Engineer: An isoleucine on a helix of the target, Helicobacter ATP-dependent Clp protease adapter protein ClpS, lies against the first helix of an 81-residue minibinder.

The target sequence is: MPDNRYNDYLDSTNFETLHEVEVAQPRLQEIILLNDDYTSVDFVITLLMRVFNKSMLDAQTITQFVHNTGEGSCGVYPYDIAELKFSIATNFIRESGMPLRLVLRDVV

The starting binder is: MEDIYEVVGRALLAMIRRFRERGVSPEEVRRYLRLRAPLLFGVVPDEELEEAFEEMAAKLEEYGDVPLEVLVRIVRIAAAQ

Predicted structure:
């Protein structure tokens, strides 16, 4: 195995090898939660705590921010982690029947 | 209604299968999970979680795949830590 491997960022098909991930500058993505009038507050808090590892206090704060401003950040992650968390959250939302929407956004 | 552990476990399984399709070795998958555990699960792996990662890698080595239940157990161990 190559001795110069660092972190490996794999989700979907974006990387060819673990080495490519380990030597690249991490590409960061932000996961954005969009407000809607139908998704329950308890569901949003659960999502933030269980998928995005937020404390109860932080999840409550983010939920209020989304309600007040129309959107809010779930977190900023390296590409592989962001894609994986986006997939997990999207599947959890779909199975719940909630209309909640998430967006991935590159961080410049 | 499916619980979050199964949702996470299936996502991990899909990711691992894509790694394997690209020639990522079982040991490289294990190291990835250990290295990324703080971002994935919010924890630094304890001995029980490290052993669960080793079981996953052993299944990949021997069978070329891993049962979903092994990944769900990884998620549950991490959550309990």
């Amino acid at each position: 195995m190559p001795d110069n491997r660092y972190n490996d960022y794999l989700d979907s098909t974006n990387f060819e090898t673990l080495h490519e991930v380990e030597v690249a500058q991490p590409r960061l993505q932000e996961i954005i939660l969009l407000n809607d009038d139908y998704t329950s507050v308890d569901f949003v808090i659960t999502l933030l705590m269980r998928v995005f590892n937020k404390s109860m206090l932080d999840a409550q704060t983010i939920t209020q921010f989304v309600h007040n401003t129309g959107e809010g950040s779930c977190g900023v992650y390296p590409y592989d982690i962001a894609e994986l968390k986006f997939s997990i959250a999207t599947n959890f939302i779909r199975e719940s029947g909630m209309p909640l929407r998430l967006v991935l956004r590159d961080v410049v | 209604m499916e619980d979050i552990y199964e949702v996470v476990g299936r996502a991990l399984l899909a990711m691992i299968r894509r790694f394997r399709e690209r020639g990522v070795s079982p040991e490289e998958v294990r190291r990835y999970l250990r290295l990324r555990a703080p971002l994935l699960f919010g924890v630094v792996p304890d001995e029980e979680l490290e052993e669960a990662f080793e079981e996953m890698a052993a299944k990949l080595e021997e069978y070329g795949d891993v049962p979903l239940e092994v990944l769900v157990r990884i998620v549950r161990i991490a959550a309990a830590q």

Analyst: That is target Ile88. All structures and binding effects here are computed estimates, untested by experiment.

Engineer: Binder Arg22, in helix 1, hydrogen-bonds to the backbone of target Phe15. I'm curious whether arginine 22 to tyrosine holds ClpS more firmly.

Analyst: No, far less firmly in the prediction. No reliable pose emerges, so losing that bond is only a possible cause.

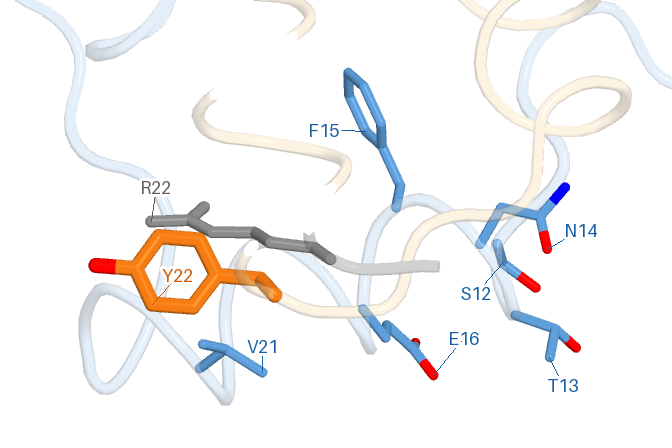
Arginine 22 to tyrosine near target Asn14 and Phe15, with the old side chain gray, the new orange and target residues blue. Throughout, dashed lines are the polar contacts of just the one model drawn; the discussion ignores those that don't recur across predictions.

Engineer: Binder Met15 grazes target Leu84, and Glu28 rests on target Leu18. Do methionine 15 to phenylalanine and glutamate 28 to methionine improve binding, or are they a liability?

Analyst: A predicted liability. Phe15 meets target Asp80 and Leu84, but Met28 loses Leu18, and the binder shifts, breaking its Arg36 salt bridge to Asp80. Either substitution could be responsible.

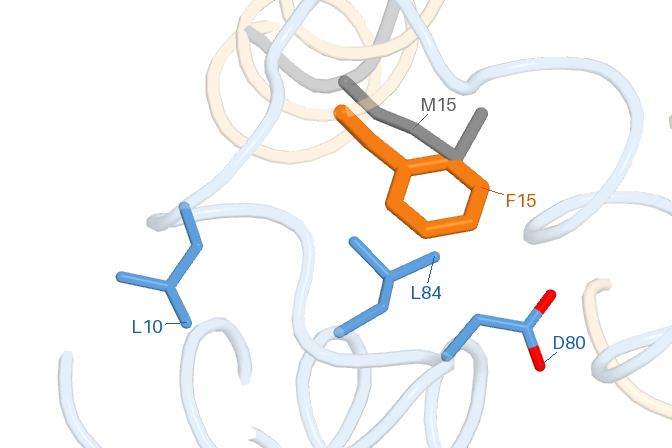
Methionine 15 to phenylalanine, near target Asp80 and Leu84.

Engineer: Binder loop residue Val24 touches target Leu18; Leu39, in helix 2, contacts target Pro78, Ile81 and Lys85. Claim: valine 24 to isoleucine with leucine 39 to tyrosine leaves binding about equal. True or false?

Analyst: False; predicted binding is worse. Tyr39 adds target Tyr77, but Ile24 disengages and binder Arg10 loses its salt bridge to target Glu95. The losses may outweigh the gain.

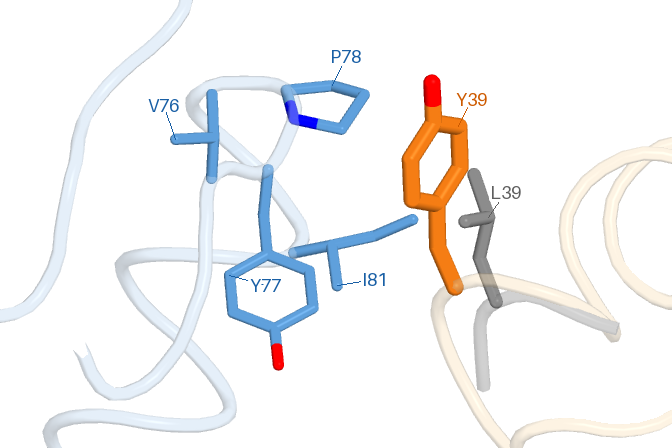
Leucine 39 to tyrosine, near target Tyr77, Pro78 and Ile81.

Engineer: Binder Tyr32, in helix 2, leans on target Asp80 and hydrogen-bonds to it. Does tyrosine 32 to arginine give a firmer hold?

Analyst: No, the modelled hold is far weaker. Although arginine could pair with aspartate, it finds no lasting partner, and the binder moves.

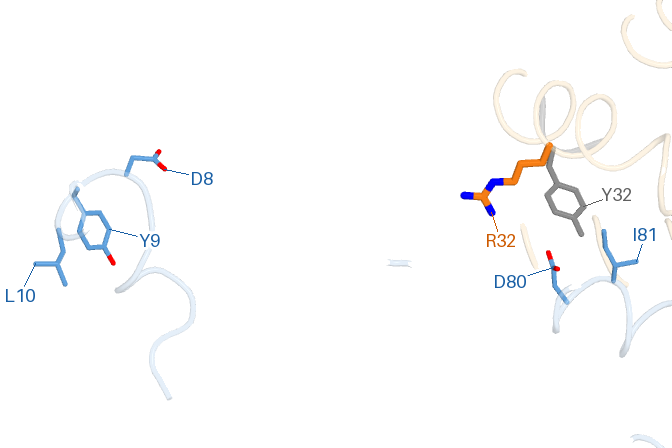
Tyrosine 32 to arginine, near target Asp80 and Ile81.

Engineer: At that same Asp80 contact, does tyrosine 32 to histidine help or hurt?

Analyst: It hurts predicted binding greatly. His32 settles against target Leu18 in an altered pose. Perhaps the shorter ring cannot reproduce tyrosine's fit.

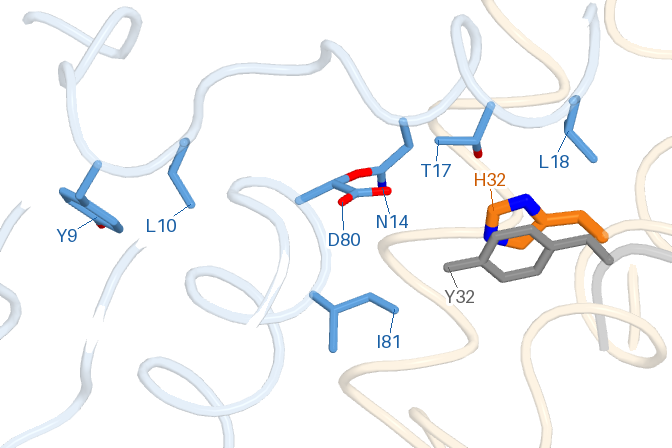
Tyrosine 32 to histidine, near target Leu18 and Asp80.

Engineer: One turn beyond Tyr32, binder Arg36 pairs with target Asp80 and lies across Pro78 and Ile81. Tyrosine 32 to glutamine with arginine 36 to glutamate binds like the start: true or false?

Analyst: False; computed binding is far worse, with no dependable pose. Glutamate might repel Asp80, but replacing Tyr32 could suffice.

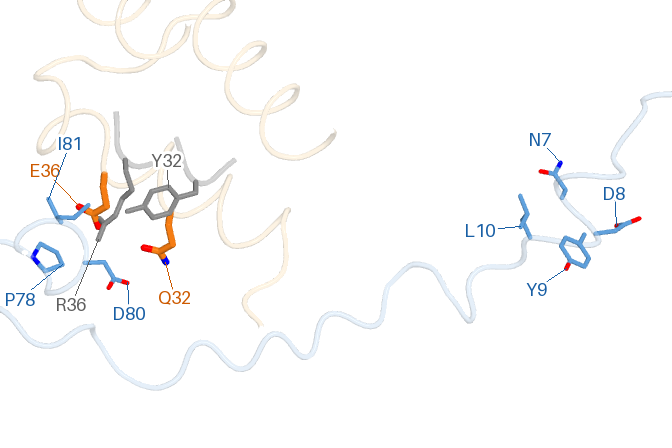
Tyrosine 32 to glutamine and arginine 36 to glutamate, near target Pro78, Asp80 and Ile81.

Engineer: Binder Ala11 sits on target Ile88. I wonder whether alanine 11 to isoleucine, with tyrosine 32 to lysine at the Asp80 contact, grips more firmly.

Analyst: No, the predicted grip is far weaker and the placement uncertain. Every design lacking Tyr32 fares badly, so Ile11 cannot be judged separately.

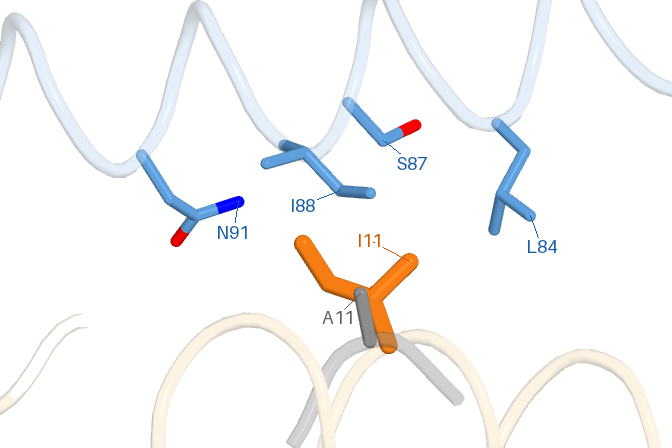
Alanine 11 to isoleucine, near target Leu84 and Ile88.

Engineer: Binder Arg18 has no stable partner, while Arg22 bonds to target Phe15. Are arginine 18 to leucine and arginine 22 to glutamine an improvement or a liability?

Analyst: A large predicted liability. The binder moves, and neither new residue engages. Losing the Phe15 bond may matter, though this pair cannot isolate it.

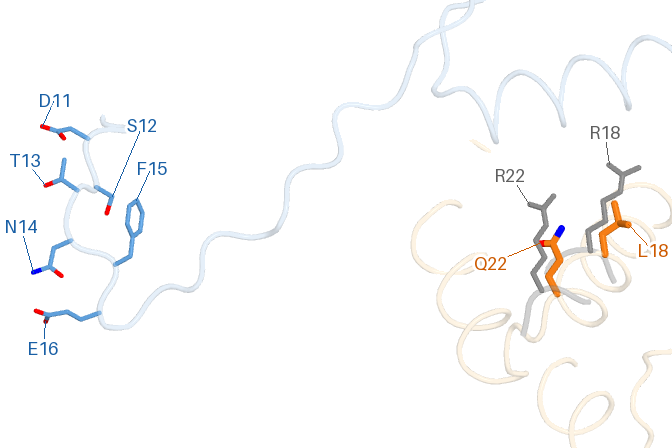
Arginine 18 to leucine and arginine 22 to glutamine, near target Asn14 and Phe15.

Engineer: Arginine 36 to tyrosine changes the binder residue touching target Pro78, Asp80 and Ile81. Is it true that binding stays about equal?

Analyst: No, predicted binding is better, and this design becomes the incumbent. Tyr36 keeps Pro78 and Ile81 without the salt bridge. The binder resettles: its Glu2 bonds to target Asn91 and Glu95, and its Ala11 reaches Leu84, while its Arg10 bridge and Tyr32 hydrogen bond disappear. An aromatic ring plausibly suits this nonpolar patch.

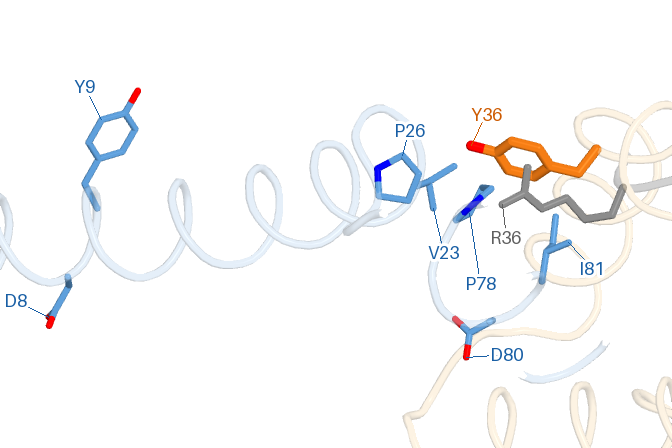
Arginine 36 to tyrosine, near target Pro78, Asp80 and Ile81.

Engineer: With Tyr36 carried forward, binder Ala11 touches target Leu84 and Ile88. Does alanine 11 to asparagine hold more firmly than the incumbent?

Analyst: No, about as firmly in the model, so alanine stays. Asn11 keeps Ile88 and hydrogen-bonds to target Ser87, perhaps offsetting lost packing around Leu84.

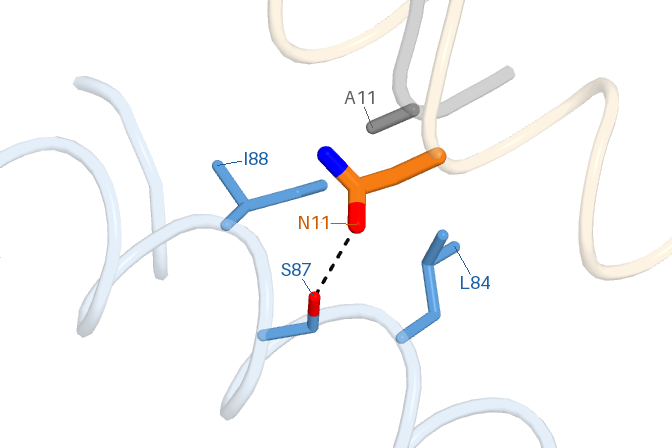
Alanine 11 to asparagine, near target Leu84, Ser87 and Ile88.

Engineer: Binder Glu2, in the opening loop, bonds to target Asn91 and, through backbone, to the like-charged Glu95. Does glutamate 2 to proline help or hurt?

Analyst: It hurts predicted binding. Proline touches Glu95 but forfeits both hydrogen bonds, and binder Ala11 leaves target Leu84. Relieving the repulsion apparently cannot compensate here.

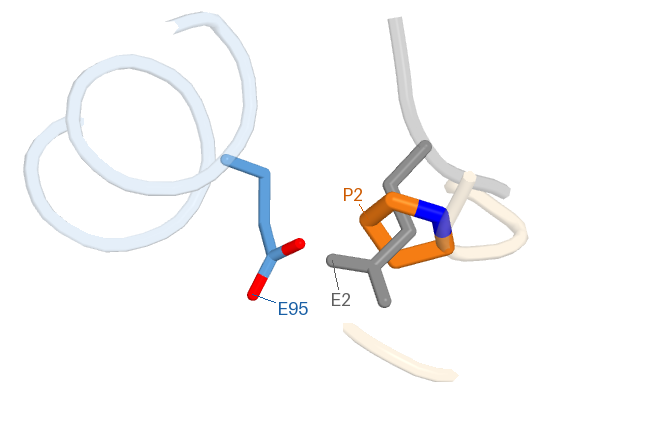
Glutamate 2 to proline near target Glu95, with the old binder overlaid on the new pose.

Engineer: Binder Glu21 has no regular partner, and Tyr36 covers target Pro78 and Ile81. Claim: glutamate 21 to arginine with tyrosine 36 to arginine matches the incumbent.

Analyst: False; expected binding is far worse. Arg21 stays unengaged, and the salt bridges to target Asp80 and Glu95 return as packing on Leu84 recedes. That fits a preference for Tyr36, although Arg21 may contribute.

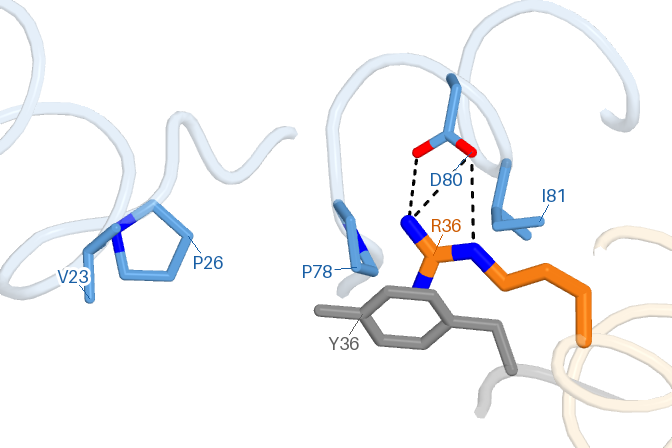
Tyrosine 36 to arginine, near target Pro78, Asp80 and Ile81.

Engineer: Binder Glu2 bonds to target Asn91 and Glu95, whereas Tyr5 lacks a consistent contact. I'm curious whether glutamate 2 to proline with tyrosine 5 to aspartate binds more firmly.

Analyst: Yes, more firmly in the prediction, and both join the incumbent. Asp5 forms a salt bridge with target Arg50. In the adjusted pose, Pro2 nestles against target Phe92, Glu95 and Ser96, binder Met1 reaches target Phe43, and Arg10 regains Glu95. Since proline alone does worse, Asp5 appears to make the difference, probably through charge pairing.

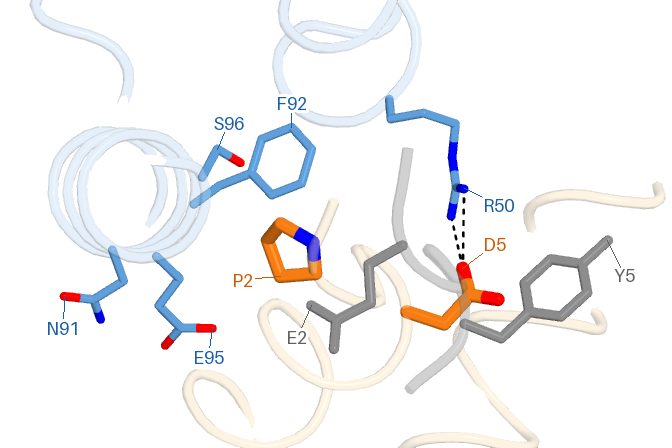
Glutamate 2 to proline and tyrosine 5 to aspartate, near target Arg50, Phe92 and Glu95.

Engineer: Binder Gly42, in the loop after helix 2, brushes target Asn53. Is glycine 42 to asparagine an improvement or a liability?

Analyst: A severe predicted liability. Asn42 presses against Asn53, but binder Leu40 loses its backbone hydrogen bond with target Lys85. Glycine's flexibility may permit the geometry that bond needs.

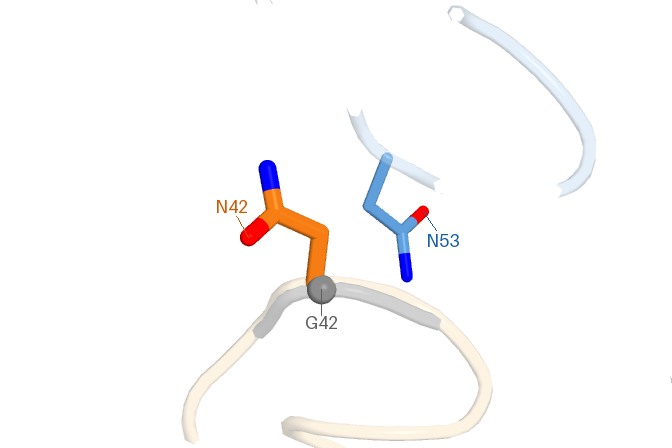
Glycine 42 to asparagine near target Asn53, with the old binder overlaid on the new pose.

Engineer: Binder Arg10 pairs with target Glu95; Leu39 covers target Pro78 and Ile81 and makes backbone bonds with Asn53 and Lys85. Arginine 10 to valine with leucine 39 to alanine is neutral: true or false?

Analyst: False; modelled binding is far worse. The binder shifts, Val10 makes no bridge, and Ala39 keeps only Ile81 and Lys85. Lost charge, lost bulk or both could explain it.

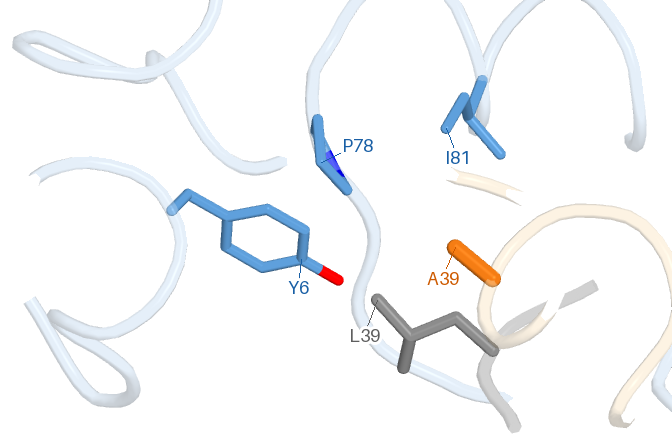
Leucine 39 to alanine, near target Pro78 and Ile81.

Engineer: Binder Arg22 now only skims target Asp11 and Asn14, and Glu28 is unengaged. Do arginine 22 to lysine and glutamate 28 to alanine tighten the hold?

Analyst: No, the predicted hold is about the same, and the incumbent stays. The pose changes, with neither new residue making lasting contact. These positions seem peripheral now.

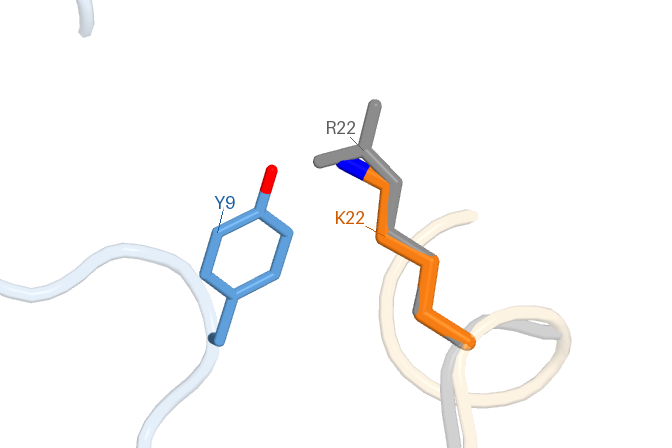
Arginine 22 to lysine near target Tyr9, with the old binder overlaid on the new pose.

Engineer: Binder Phe41, ending helix 2, lightly touches target Asn53. Does phenylalanine 41 to tyrosine help or hurt?

Analyst: It hurts computed binding greatly. The binder moves, yet Tyr41 still just grazes Asn53, so the contacts leave the drop unexplained.

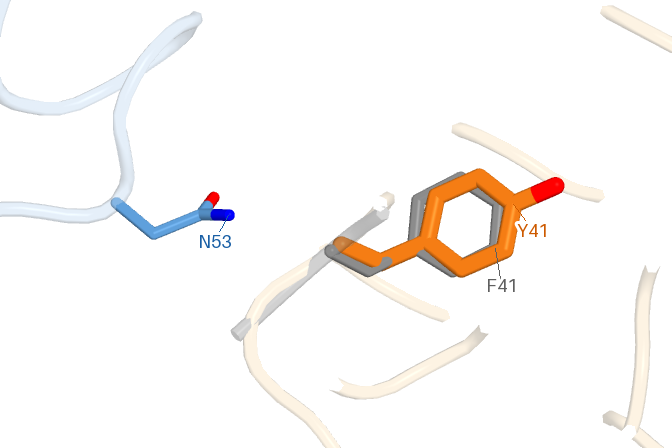
Phenylalanine 41 to tyrosine, near target Asn53.

Engineer: Binder Pro2 meets target Phe92, Glu95 and Ser96, and Gly42 brushes target Asn53. Claim: proline 2 to asparagine with glycine 42 to glutamate equals the incumbent.

Analyst: False; predicted binding is far worse, without a trustworthy pose. That fits a need for Gly42, but the two effects cannot be separated.

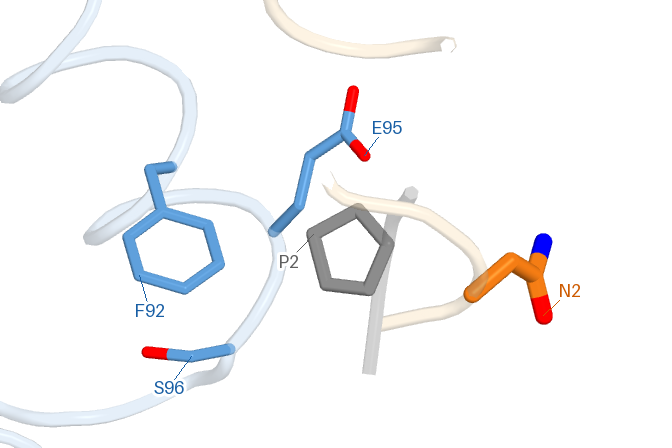
Proline 2 to asparagine, near target Phe92, Glu95 and Ser96.

Engineer: Which design ranks best overall?

Analyst: The one combining glutamate 2 to proline, tyrosine 5 to aspartate and arginine 36 to tyrosine. It is predicted to bind far better than the start, with a confidently modelled interface.

Its sequence is: MPDIDEVVGRALLAMIRRFRERGVSPEEVRRYLRLYAPLLFGVVPDEELEEAFEEMAAKLEEYGDVPLEVLVRIVRIAAAQ

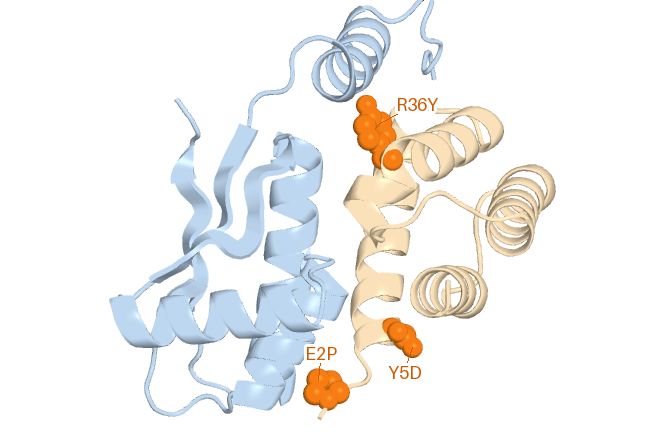
The final complex, with the target pale blue, the binder pale orange and side chains differing from the start as orange spheres.

Engineer: What does this target want from a binder?

Analyst: The predictions favor nonpolar packing flanked by complementary charges. Binder Met1, Pro2, Ile4, Val7, Val8 and Ala11 cover the target surface around Ile88 and Phe92. An acid at position 5 pairs with target Arg50, and arginine at 10 with target Glu95. Pro2 is favored only alongside Asp5.

On helix 2, they favor tyrosine at 36 and leucine at 39 against target Ile81, with backbone bonds from binder Leu39 and Leu40 to target Lys85. They disfavor replacing binder Phe41 or Gly42, despite their faint contacts, and Tyr32, at least in the starting pose. An added contact or salt bridge is worth judging by what the rest of the interface loses to make room for it.